The target was acyloxyacyl hydrolase from a Rhodospirillaceae bacterium, possibly one domain of it.

Target sequence: MNANRVAVWLFFGVLTFGIAPGKAAAQGDSDLLTLSAGIFDFGREEFRAGEFRLEYRMGDPILWFVKPMAGMMTTTEGSFYGYGGFGIDLYFGRAKSIVITPSFNVGYYAYGDGKDLGNEVEFRSGIEAAYRFKNHSRVGFAIQHMSNAGLGVKNPGEESMVFTYSHPVNFFGN

Starting minibinder: MSKAERRAPLVIVADLYARNVAHFIVRLEGGDDDDDDDEEQRYRADLTRRIKTAIIDLFLAAE

All structures and all effects of sequence changes were inferred from computational predictions rather than measured.

## Variant 1: F24->W

Binder F24, in the first helix, packed against target H145 and E159, and its backbone hydrogen-bonded to H145. F24->W was expected to raise affinity, and the variant became the working design. W24 lost the hydrogen bond but extended its packing to target I143 and Q144, probably because the larger ring covered more of this strand surface.

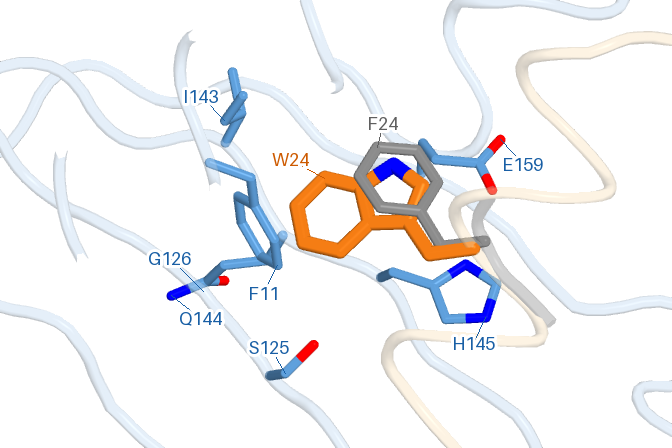
F24->W beside target I143, Q144, H145 and E159, with the old side chain gray, the new one orange and target residues blue. Only one of the repeated predictions is pictured each time, with dashes for its possible hydrogen bonds; the text follows the consensus of the predictions, so the two can differ.

## Variant 2: H23->S

Binder H23 lay against target H145, S147 and N155 and hydrogen-bonded to the N155 backbone. H23->S was predicted to be unfavorable for binding and was dropped. S23 made only a hydrogen bond to target H145. New contacts from the binder's loop to target K154 and N155 apparently did not make up for the missing ring.

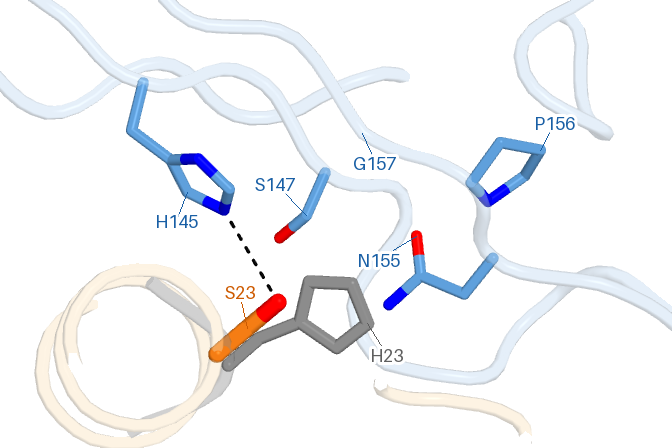
H23->S with target H145, S147 and N155.

## Variant 3: Y17->M

Binder Y17 rested on target F104 and S125. Introducing Y17->M brought a decline in predicted binding, so tyrosine stayed. M17 touched target F86 and F104 but not S125, and binder R27 lost a salt bridge to target D41. A flat, rigid ring may suit this surface better than a flexible chain.

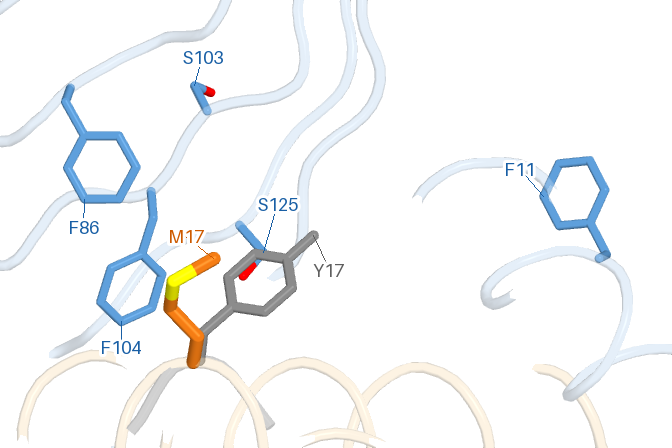
Y17->M with target F86, F104 and S125.

## Variant 4: E29->D and A62->N

Binder E29 formed a salt bridge with target R5, while A62, in the second helix, grazed target F65. The modeled complex suggested that the two swaps left binding essentially unchanged, and neither was kept. D29 preserved the salt bridge and N62 only brushed target A20 and G22. A shorter acid and a change at the periphery thus seemed tolerable together.

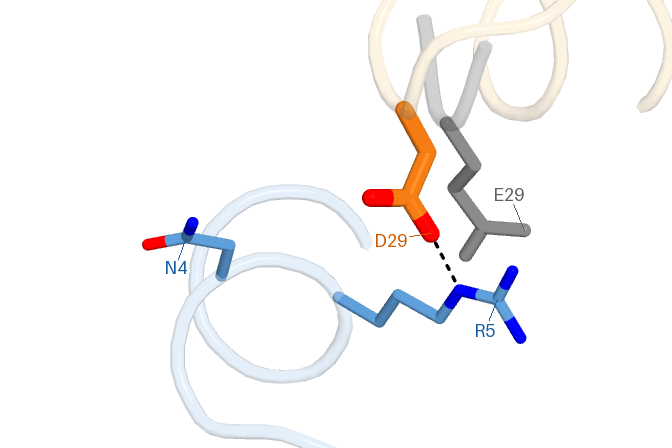
E29->D with target N4 and R5.

## Variant 5: N20->A and H23->N

Binder N20 packed on target F104 and hydrogen-bonded to the F123 and S125 backbones and to S125 and S147. One turn along, binder H23 contacted target H145, S147 and N155. The swaps yielded a binder predicted to grip far less firmly than the working design, and were discarded. No reliable pose emerged. Alanine cannot make asparagine's side-chain hydrogen bonds, although the loss of histidine may also have contributed.

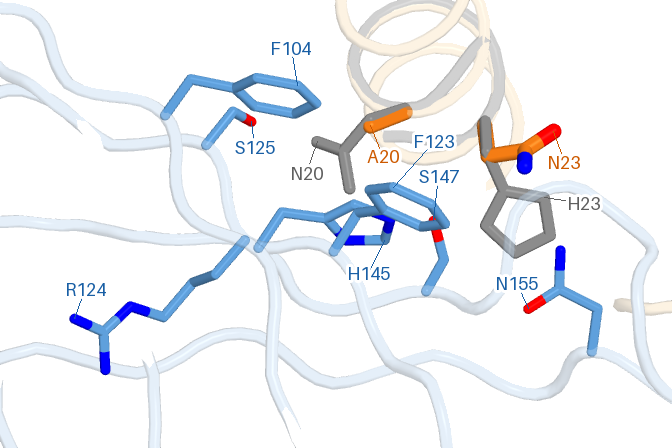
N20->A and H23->N laid onto the earlier design's pose, near target F104, F123, S125, H145, S147 and N155.

## Variant 6: N20->Y

This swap replaced binder N20 alone, within its hydrogen-bond network to target F123, S125 and S147. The predicted interaction suffered greatly, and asparagine was retained. The variant could not be placed with confidence. A bulky ring probably could not fit where the small amide had reached the target backbone.

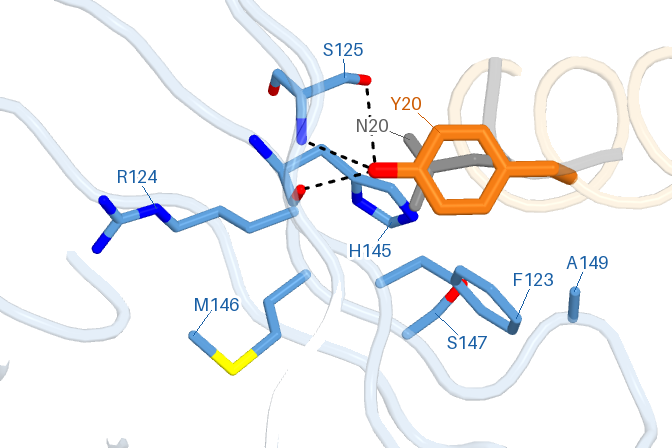
N20->Y with target F123, S125, H145 and S147.

## Variant 7: L16->M and W24->K

Binder L16 packed on target F104 and F123, and binder W24 covered target I143, Q144, H145 and E159. Together the swaps were expected to lower affinity sharply, and both were rejected. The pose was too uncertain to interpret. Trading a broad ring for a charged chain was the more drastic change, but its effect could not be separated from that of methionine.

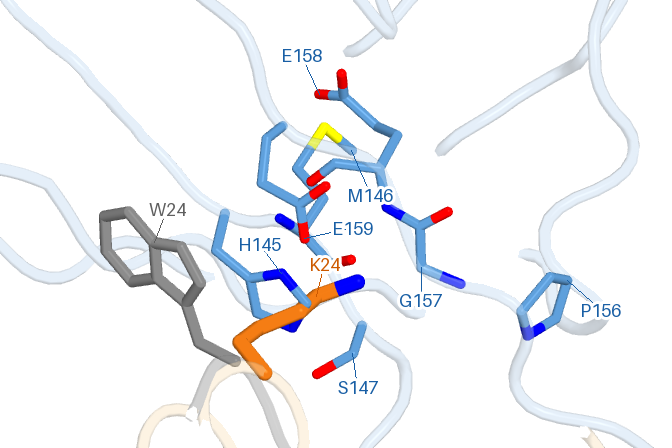
W24->K laid onto the earlier design's pose, near target H145, S147 and E159.

## Variant 8: L28->A

Binder L28 made only light contact with V8, in a target helix. L28->A was predicted to be strongly unfavorable for binding and was not kept. No dependable complex was obtained, and so slight a contact did not explain so large an effect.

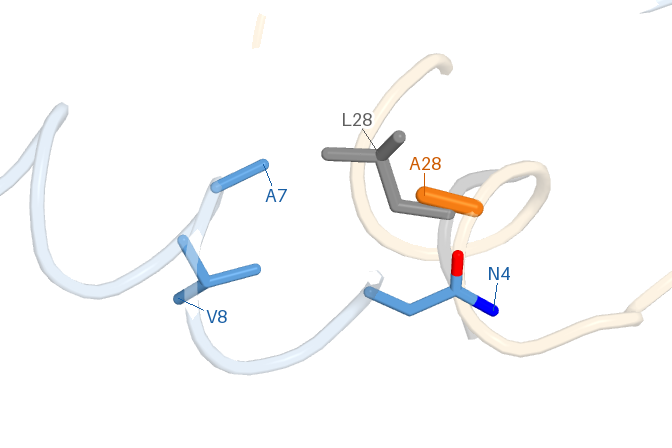
L28->A laid onto the earlier design's pose, near target N4, A7 and V8.

## Variant 9: N20->R

Binder N20, hydrogen-bonded to target F123, S125 and S147, was here exchanged for arginine. The result was a steep decline in predicted binding, leaving the working design unchanged. The binder had no well-defined placement. Arginine also donates hydrogen bonds, so the site appeared to need asparagine's compact, neutral shape rather than polarity alone.

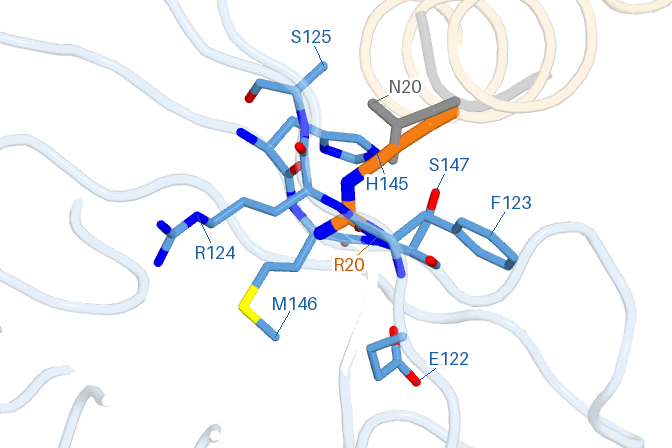
N20->R laid onto the earlier design's pose, near target F123, R124, S125 and S147.

## Variant 10: L16->D

Binder L16 sat against the rings of target F104 and F123. Modeling suggested that L16->D loosened binding greatly, and leucine stayed. No trustworthy pose was found. Aspartate would put a charge against a nonpolar patch, probably shedding water with no partner to compensate.

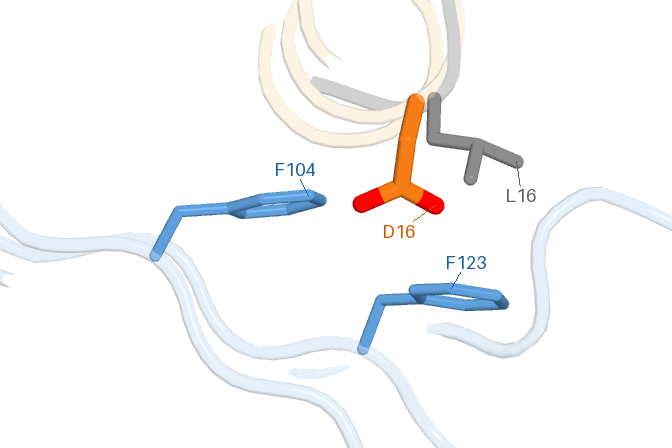
L16->D laid onto the earlier design's pose, near target F104 and F123.

## Variant 11: L58->A and F59->L

In the binder's second helix, L58 skimmed target L15 and F59 packed on target W64. The swaps yielded a binder predicted to grip about as firmly as the working design, and were not adopted. A58 grazed target A20, while L59 settled on target I19 and F65. Leucine may have compensated by finding other nonpolar partners.

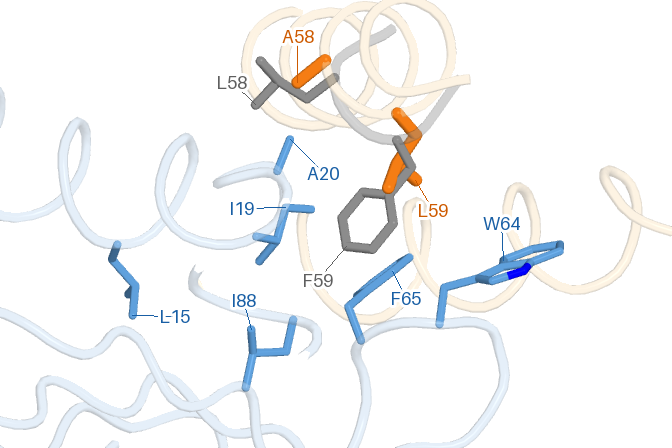
L58->A and F59->L with target L15, I19, A20, W64 and F65.

## Variant 12: W24->N

Binder W24, spanning target I143, Q144, H145 and E159, was this time replaced on its own. The predicted interaction suffered severely, so tryptophan remained. The variant lacked a convincing pose. A small polar amide presumably could not cover the surface that phenylalanine and, more fully, tryptophan had occupied.

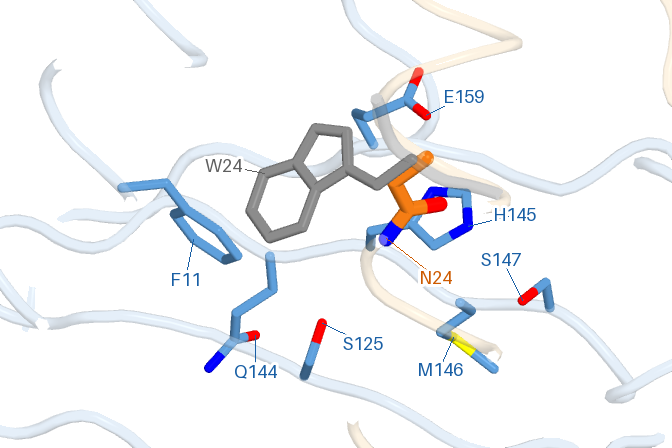
W24->N laid onto the earlier design's pose, near target Q144, H145 and E159.

## Variant 13: P9->L and D32->G

Neither P9, in the binder's first helix, nor D32, in its loop, touched the target consistently. The pair of swaps was expected to raise affinity, and both entered the working design. L9 packed on target W64 and G32 brushed target R44, while binder D33 traded its contact with target N155 for a salt bridge to R44. Removing proline may have steadied the helix, and glycine may have let the loop reposition, but neither swap was tested alone.

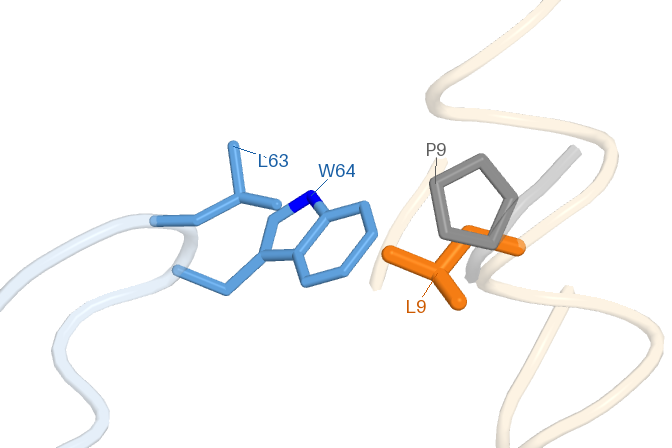
P9->L with target L63 and W64.

## Variant 14: I55->T

Binder I55, in the second helix, had no persistent target contact. I55->T was predicted to be favorable for binding and was carried forward. T55 likewise made no steady contact, although binder V13 gained packing on target F104. Any effect was probably indirect, and the contacts did not establish its cause.

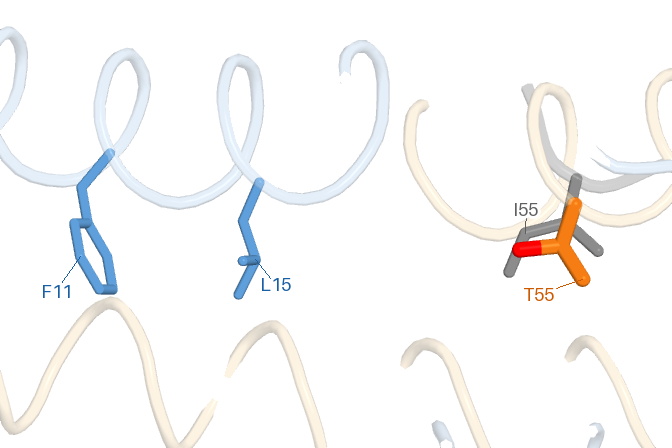
I55->T with target F11 and L15.

## Variant 15: W24->Q and F59->N

Binder W24 now contacted target F12, S125 and G126 as well as I143, Q144, H145 and E159, and binder F59 packed on target W64 and I88. Introducing the two amides produced a large decline in predicted binding, and neither was kept. Q24 reached only target F11 and H145, N59 hardly touched target I19, and binder R6 lost contact with target W64. Reduced aromatic packing at either or both sites was the likely cause.

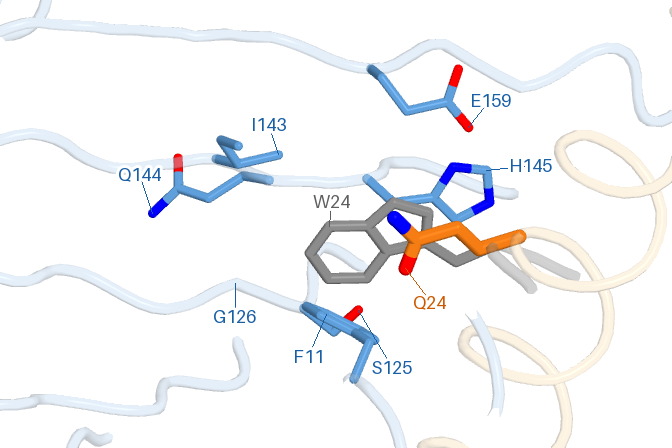
W24->Q with target F11, S125, I143, H145 and E159.

## Variant 16: Y17->F and H23->D

Binder Y17 lay on target F104 and S125, and binder H23 on target H145, S147 and N155. The modeled complex suggested that the swaps loosened binding greatly, and they were set aside. F17 kept tyrosine's partners, and D23 hydrogen-bonded to target S147 and N155, but binder W24 and L28 both lost contact with target F12. Aspartate seemed the likelier cause, given the earlier result with serine, although the missing tyrosine hydroxyl could not be excluded.

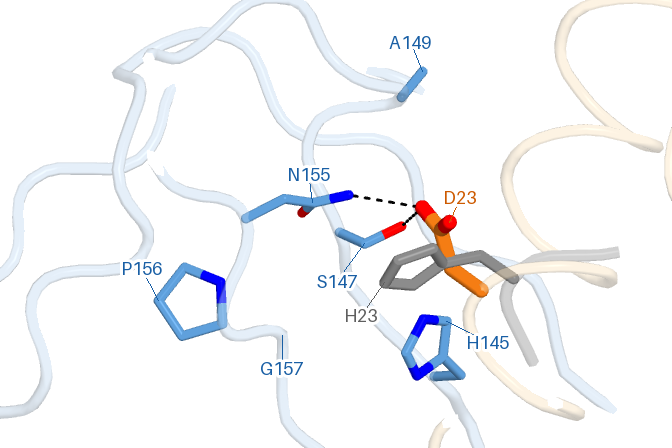
H23->D with target H145, S147 and N155.

## Final design and the target's preferences

The best design was variant 14, which carried P9->L, F24->W, D32->G and I55->T. It was predicted to bind far better than the starting design, with a confidently modeled interface.

Final sequence: MSKAERRALLVIVADLYARNVAHWIVRLEGGGDDDDDDEEQRYRADLTRRIKTATIDLFLAAE

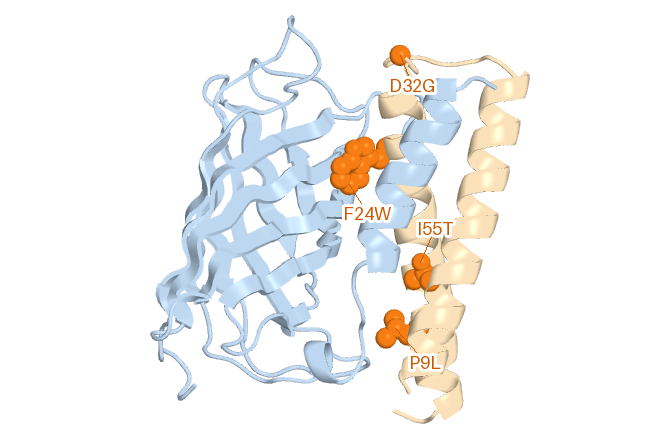
The final complex, with the target pale blue, the binder pale orange and side chains that differ from the start as orange spheres.

The predictions favored an interface carried by the binder's first helix. At its center were a compact amide, N20, hydrogen-bonded to target F123, S125 and S147, and a large aromatic, W24, spread over target I143 to H145 and their neighbors. Around them, the predictions preferred histidine at binder position 23, leucine at 16 against target F104 and F123, tyrosine at 17, and leucine at 28 beside target V8 and F12.

At the edges of the final model, binder L10 and F59 packed on target W64. Salt bridges joined binder R27 to target D41 and E159, binder E29 to target R5, and binder D33 to target R44 and K115. Binder L9 with G32, and T55, were also favored, for less certain reasons.

The predictions argued against bulky side chains at binder position 20, polar replacements for the ring at 24, an acid at 16, methionine at 17, and smaller residues at 23 or 28.